# A minibinder for a putative pre-16S rRNA nuclease

The target is a putative pre-16S rRNA nuclease from the Patescibacteria group, possibly a single domain of it. Its site comprises a loop and the adjoining strands, flanked by helices.

Target sequence: MNILGVDYGKKRIGLAWMQTGLDIILPYGLVDSLDQLVKLIKKEKIDKVIFGLPLGLENMGENENTKRIRKFAEELKKQTEVEVDFADERLTTAEAMEMGGEVSLDEKAAMLILQTYLDK

The starting design is a 92-residue minibinder: QRRRRHSRTVLVPREDLEELRRLVAEVLGDDILRLENREYIRFVLELAEVYKAARDDEDARRIAREIGWSPAVFEAYRIFVAFLERLRRRQQ

All structures and binding changes here come from computation, not from measurement. Every mutation is in the binder, and each round is built on and compared with the running best.

## The helices facing the target's loop and strands

What do p.Arg3Gln, p.Leu17Ala and p.Phe80Asn do to the starting design? Arg3, in the N-terminal loop, grazes target Asp119; Leu17, in helix 1, rests on target Pro27; Phe80, in helix 5, has no lasting target contact.

Computed binding goes down sharply, and the binder can no longer be placed reliably on the target. Removing two large nonpolar side chains may damage the interface or the binder's fold, but no single mutation can be blamed.

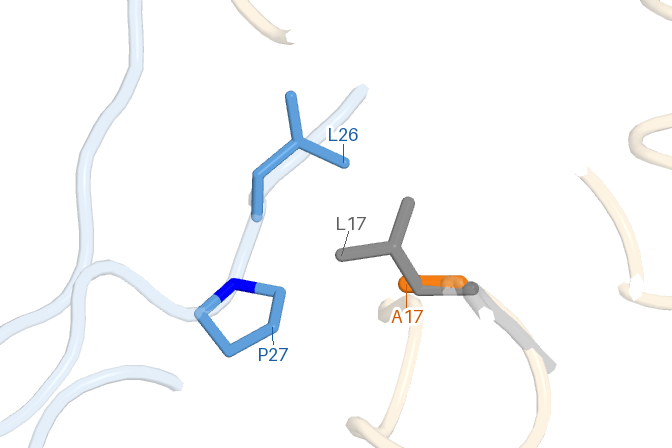
The p.Leu17Ala site, with the old side chain gray, the new one orange, and target Leu26 and Pro27 blue. Throughout, dashed lines are the polar contacts of just the one model drawn; the discussion ignores those that don't recur across predictions.

How does p.Ile41Ala fare? Ile41, in helix 3, lies against target Tyr28.

The variant is predicted to bind more tightly and becomes the running best. Ala41 touches target Trp17 as well as Tyr28, while binder Arg42 gains target Trp17 and binder Leu45 gains target Gln19 and Ile24. The smaller side chain probably lets the helix settle closer.

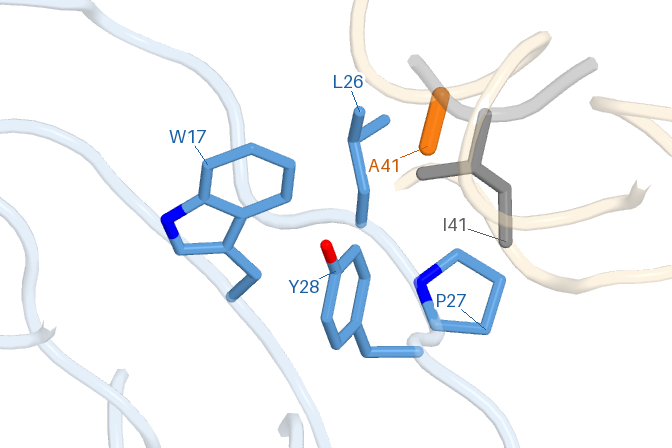
The p.Ile41Ala site with target Trp17, Leu26, Pro27 and Tyr28.

What follows from p.Arg5Asp with p.Leu84Glu? Loop residue Arg5 has no regular partner on the target, while Leu84, in helix 5, meets target Ile24.

Computed binding hardly moves, and neither mutation is kept. Neither new residue engages the target. Target Ile24 loses binder positions 45, 48 and 84 but gains Val10, Val12 and Phe80, which may compensate.

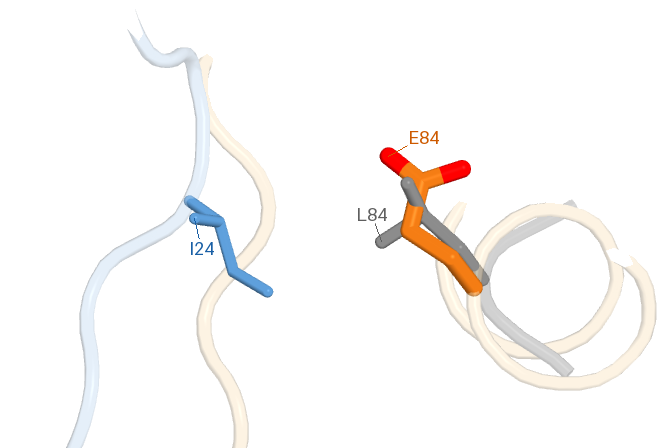
The p.Leu84Glu site with target Ile24.

## Binder Arg38 and the rim of the site

What happens with p.Arg38Trp? Arg38, in helix 3, hydrogen-bonds to the backbone of target Tyr28 and lies against Tyr28 and Leu40.

The calculation disfavors it. Trp38 touches target Tyr28 and Glu44, without the hydrogen bond or the Leu40 contact. A broad, rigid ring may fit here less well than a flexible chain.

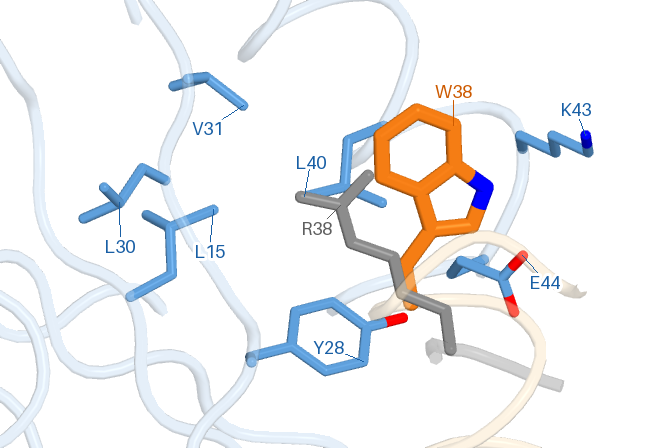
A view of p.Arg38Trp with target Tyr28, Leu40 and Glu44.

And p.Arg38Tyr together with p.Arg5Asn and p.Arg8Asp? Arg38 contacts target Tyr28 and Leu40, whereas the two loop arginines have no stable hold on the target.

This is expected to be a weaker binder. Asn5 stays free, and Asp8 only brushes target Asp23. Tyr38 meets target Tyr28, Lys43 and Glu44, trading the backbone hydrogen bond for one to Lys43. The ring is a plausible cause, though contacts around target Ile24 also shift.

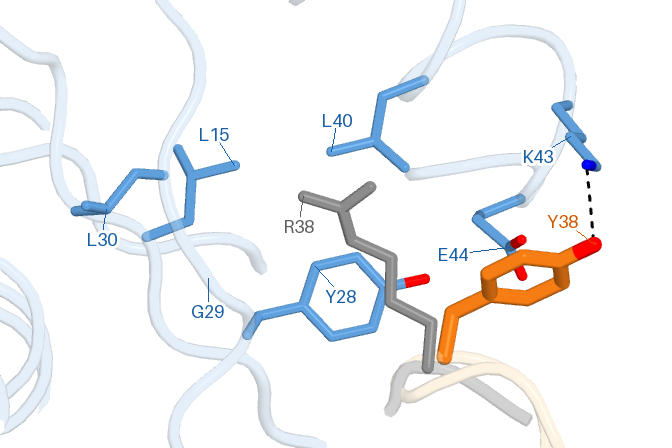
A view of p.Arg38Tyr with target Tyr28, Lys43 and Glu44.

What does the charge reversal p.Arg88Asp do? Arg88, in helix 5, makes glancing contact with target Asp23.

Predicted affinity is about the same, so the running best stands. Asp88 has no persistent target contact, suggesting that the original touch contributes little.

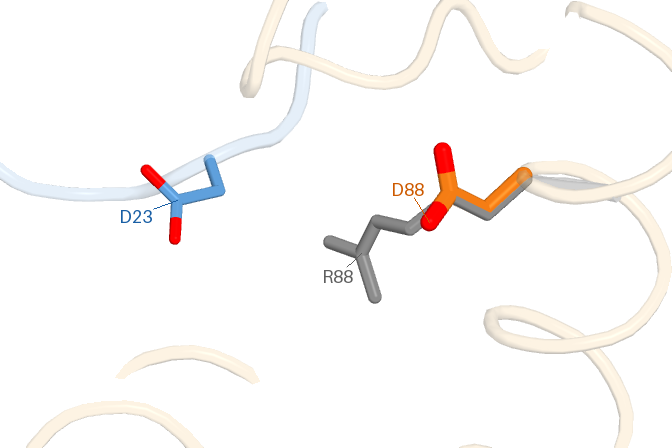
The p.Arg88Asp site with target Asp23.

## The binder's loop and third helix

How do p.Val12Ile and p.Tyr51Arg compare with the running best? Loop residue Val12 forms a backbone-to-backbone hydrogen bond with target Ile25 and touches target Leu26. Tyr51, in helix 3, makes no consistent target contact.

Computed binding goes up, and both mutations are carried forward. Ile12 keeps valine's contacts and adds target Ile24, while Arg51 remains unengaged. Burying isoleucine's extra carbon is a likely explanation, although the two changes are not tested separately.

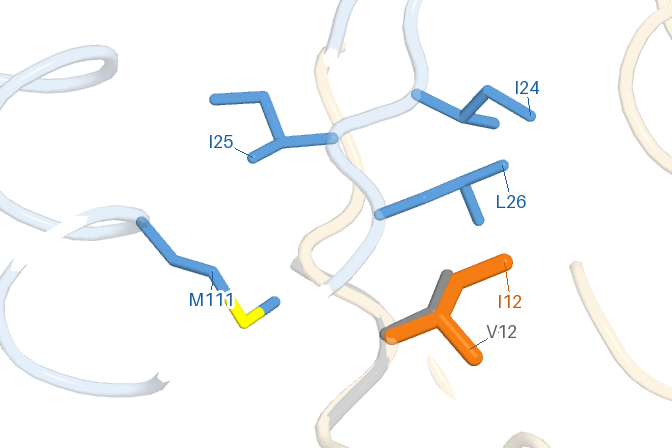
A close-up of p.Val12Ile with target Ile24, Ile25 and Leu26.

What comes of p.Arg42Glu and p.Ala48Val, both in helix 3? Arg42 lies on target Trp17 and forms a salt bridge with target Glu44. Ala48 sits against target Leu22 and Ile24.

The pair is predicted to bind far more weakly. Glu42 puts a negative charge near target Glu44, probably turning attraction into repulsion. Val48 keeps alanine's partners, but its bulk may displace the helix, since binder Ala41 and Leu45 both lose contacts.

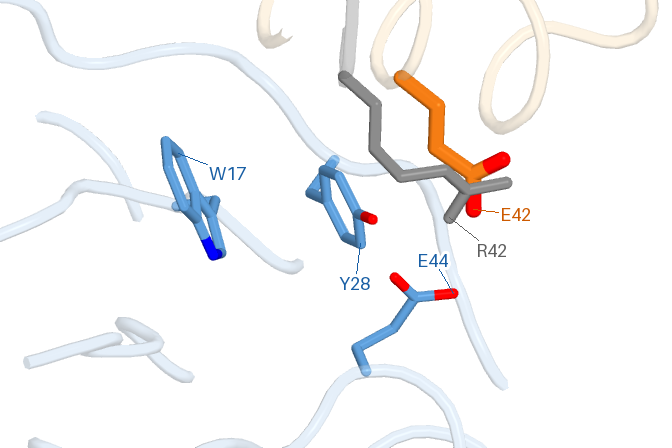
A close-up of p.Arg42Glu with target Trp17, Tyr28 and Glu44.

What about p.Gln1Met, p.Leu45Met and p.Glu49Ala? Gln1 has no fixed target partner. In helix 3, Leu45 touches target Trp17, Gln19, Ile24 and Leu26, and Glu49 touches target Leu22.

The calculation favors this set, and all three join the running best. Met45 keeps leucine's partners and adds target Met18 and Leu22. Met1 stays free, Ala49 only skims target Leu22, and binder Ala48 loses that contact. Methionine's flexible reach may suit this broad patch, but its share of the gain is not isolated.

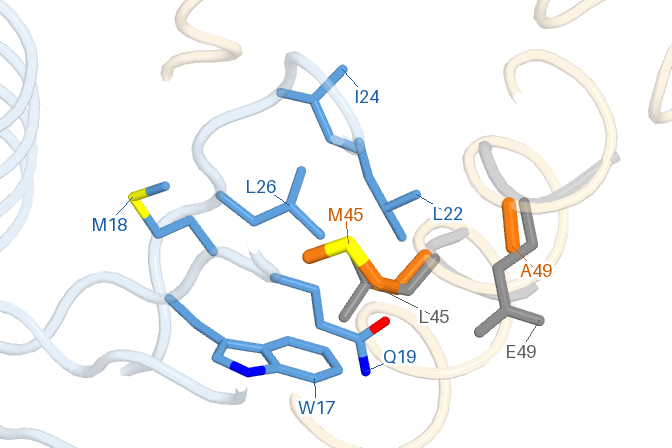
The p.Leu45Met and p.Glu49Ala sites with target Trp17, Met18, Gln19, Leu22, Ile24 and Leu26.

Where do p.Arg42Leu and p.Phe80Asp lead? Arg42 contacts target Trp17 and Glu44, and Phe80 now leans on target Ile24.

Together they are expected to reduce affinity. Leu42 retains target Trp17 but cannot form the salt bridge, and Asp80 lets go of the target. Either loss could matter, and new salt bridges from binder Arg51 and Arg88 to target Asp23 do not appear to offset them.

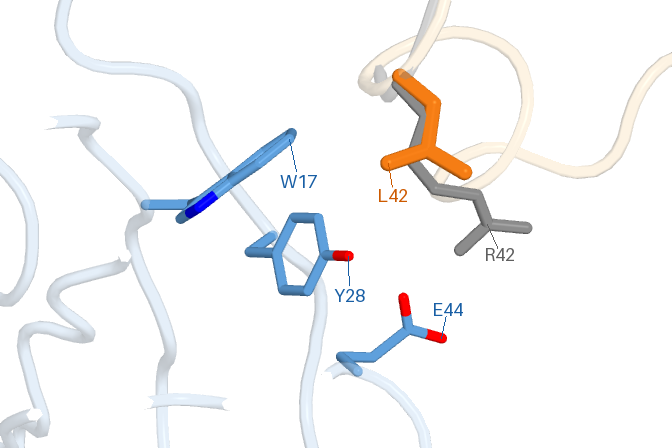
The p.Arg42Leu site with target Trp17, Tyr28 and Glu44.

## Around target Pro27 and Tyr28

What is the effect of p.His6Met with p.Arg38Leu? Loop residue His6 touches target Leu118. Arg38 now hydrogen-bonds to the backbone of target Tyr28 and Leu30, besides resting on Tyr28 and Leu40.

Computed binding holds roughly level, and neither is adopted. Met6 disengages, and Leu38 keeps only its packing against target Tyr28. The hydrogen bonds thus seem dispensable, which points to ring shape or bulk as the earlier problem at position 38.

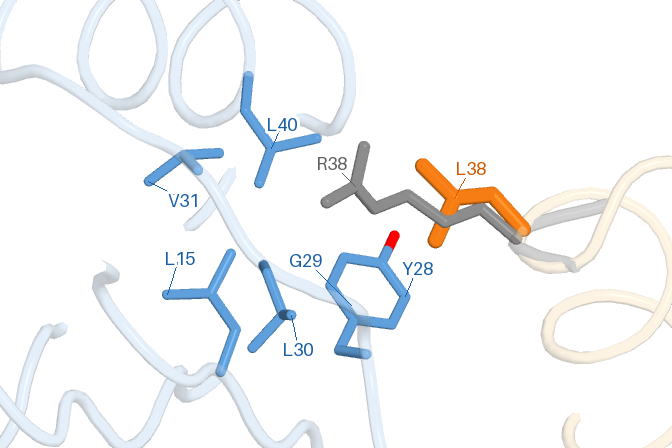
A view of p.Arg38Leu with target Tyr28, Leu30 and Leu40.

How does the design respond to p.Glu15Asp and p.Met45Ile? Glu15, in helix 1, forms a salt bridge with target Lys108, and Met45 covers the patch between target Trp17 and Leu26.

Computed binding goes down. Asp15 loses the bridge and touches target Val103 instead. Ile45 misses target Met18, though binder Ala48 regains target Leu22. Both replacements are shorter, so lost reach at either position may be responsible.

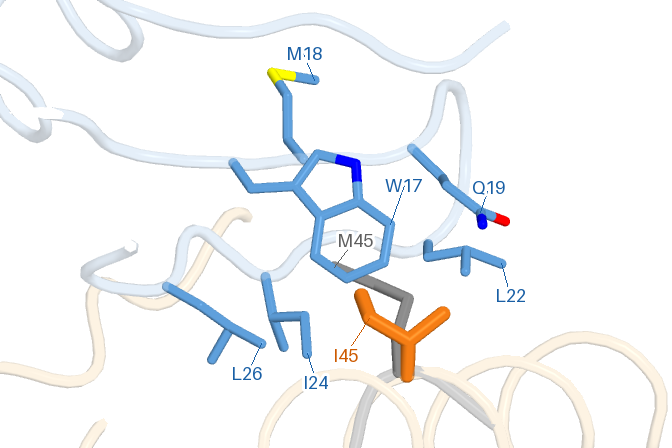
A view of p.Met45Ile with target Trp17, Met18 and Leu22.

What do p.Leu17Met and p.Leu84Phe bring? Leu17 rests on target Pro27, and Leu84 on target Ile24.

The calculation shows no clear preference, leaving the running best in place. Both new residues keep those partners; Met17 adds target Leu26, and Phe84 adds target Asp23, which also pairs with binder Arg51. These extra contacts yield no evident predicted gain.

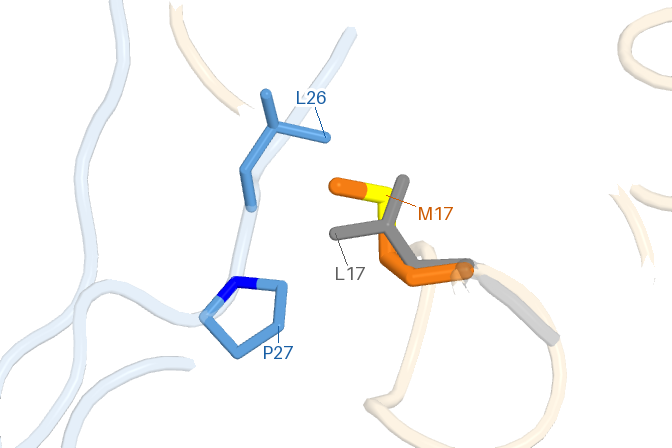
The p.Leu17Met site with target Leu26 and Pro27.

How does p.Leu11Met do on its own? Leu11, in the binder's loop, nestles against target Ile25, Met111 and Gln115.

Expected affinity is essentially unchanged, and leucine stays. Met11 keeps target Ile25 and Met111 and exchanges Gln115 for Leu112. This surface seems to accept either nonpolar chain.

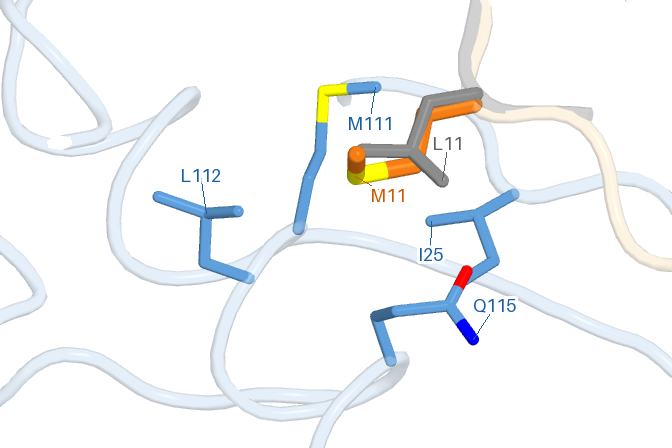
A close-up of p.Leu11Met with target Ile25, Met111, Leu112 and Gln115.

What if p.Arg14Gln accompanies p.Arg38Tyr? Arg14, in helix 1, lies on target Pro27 and forms a salt bridge with target Glu107. Arg38 engages target Tyr28, Leu30 and Leu40.

The variant is predicted to bind more weakly. Gln14 touches target Pro27 and Val103 but lacks the bridge, and Tyr38 merely grazes target Tyr28 and Glu44. The lost charge pair and the ring could each contribute.

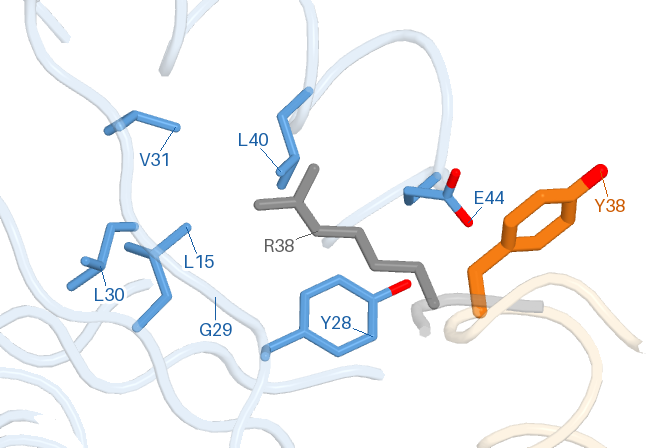
A close-up of p.Arg38Tyr with target Tyr28, Leu30, Leu40 and Glu44.

## The target's Trp17 patch and the binder's N-terminal loop

What results from p.Leu11His, p.Arg42Tyr and p.Met45Phe? Leu11 touches target Ile25, Met111 and Gln115; Arg42 meets target Trp17 and Glu44; Met45 spans the patch from target Trp17 to Leu26.

The calculation strongly disfavors the combination. All three keep their partners. His11 adds target Met99, Leu112 and a hydrogen bond to Gln115, and Tyr42 replaces the salt bridge to target Glu44 with a hydrogen bond. Binder Arg38 leaves target Tyr28 and Leu30 to pair with Glu44, near the like-charged target Lys43. The three rings may distort the fit, but their effects cannot be separated.

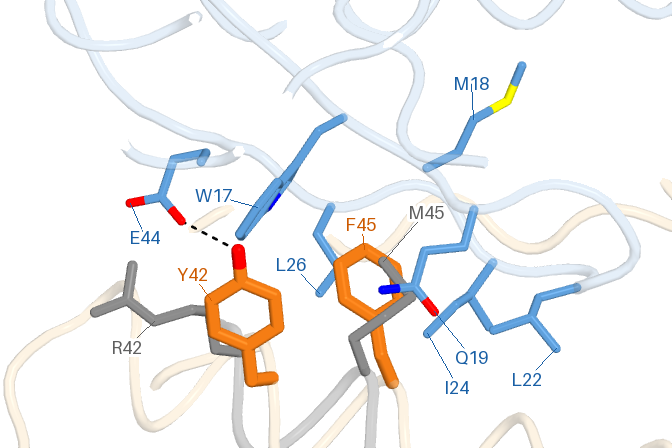
The p.Met45Phe and p.Arg42Tyr sites with target Trp17, Leu22, Leu26 and Glu44.

How do p.Met45Asn and p.Ala49Phe work out? Met45 covers that same patch, while Ala49, one helical turn away, just reaches target Leu22.

Predicted binding is much as before, and the pair is not kept. Asn45 gives up most of methionine's contacts but retains target Trp17 and hydrogen-bonds to target Gln19. Binder Phe49 and Ala48 both settle on target Leu22, so the new bond and neighboring contacts may make up the difference.

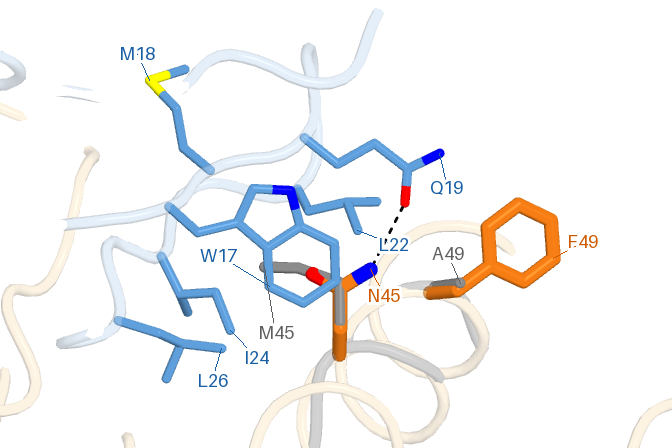
The p.Met45Asn and p.Ala49Phe sites with target Trp17, Gln19 and Leu22.

What happens with p.Arg5Lys? In the running best, Arg5 lightly brushes target Asp119.

Computed binding stays about level, and arginine remains. Lys5 has the same charge and the same faint contact. Binder Arg4 gains target Gln115 and binder Lys52 hydrogen-bonds to the backbone of target Gly21, apparently to little effect.

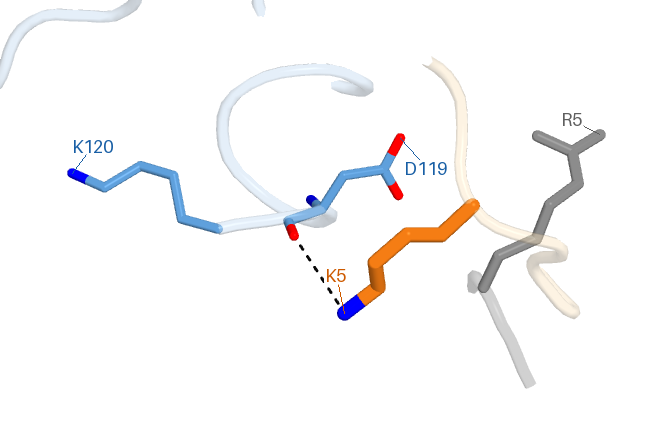
The p.Arg5Lys site with target Asp119 and Lys120.

## The interface as a whole

The best design overall carries p.Gln1Met, p.Val12Ile, p.Ile41Ala, p.Leu45Met, p.Glu49Ala and p.Tyr51Arg. Its interface is modelled with confidence, and it is predicted to bind far more tightly than the start.

Its sequence: MRRRRHSRTVLIPREDLEELRRLVAEVLGDDILRLENREYARFVMELAAVRKAARDDEDARRIAREIGWSPAVFEAYRIFVAFLERLRRRQQ

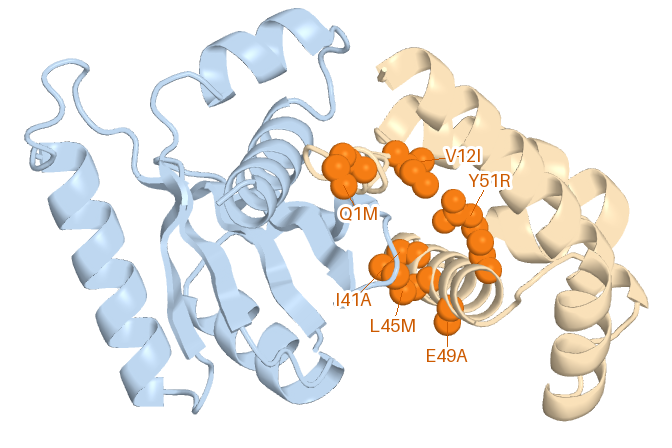
The final complex, with the target pale blue, the binder pale orange and side chains that differ from the start as orange spheres.

The predictions favor a binder that holds the target's Trp17 to Tyr28 stretch with both a loop and a helix. In the loop, binder positions 10 and 12 pair with the backbone of target Asp23 and Ile25, with leucine or methionine at 11 and probably isoleucine at 12. In helix 3, the clearest preference is for small alanine at 41. Methionine suits 45, although asparagine serves about as well when paired with phenylalanine at 49.

Around this center, the predictions favor keeping a sizeable nonpolar residue at binder position 17, and the salt bridges from binder Arg14, Glu15 and Arg42 to target Glu107, Lys108 and Glu44, respectively, though this evidence comes from combined mutations. Binder position 38 accepts arginine or leucine, and positions 5, 84 and 88 tolerate change. The calculations argue against aromatic rings at 38 and, less directly, against a negative charge at 42 or a small polar residue at 80.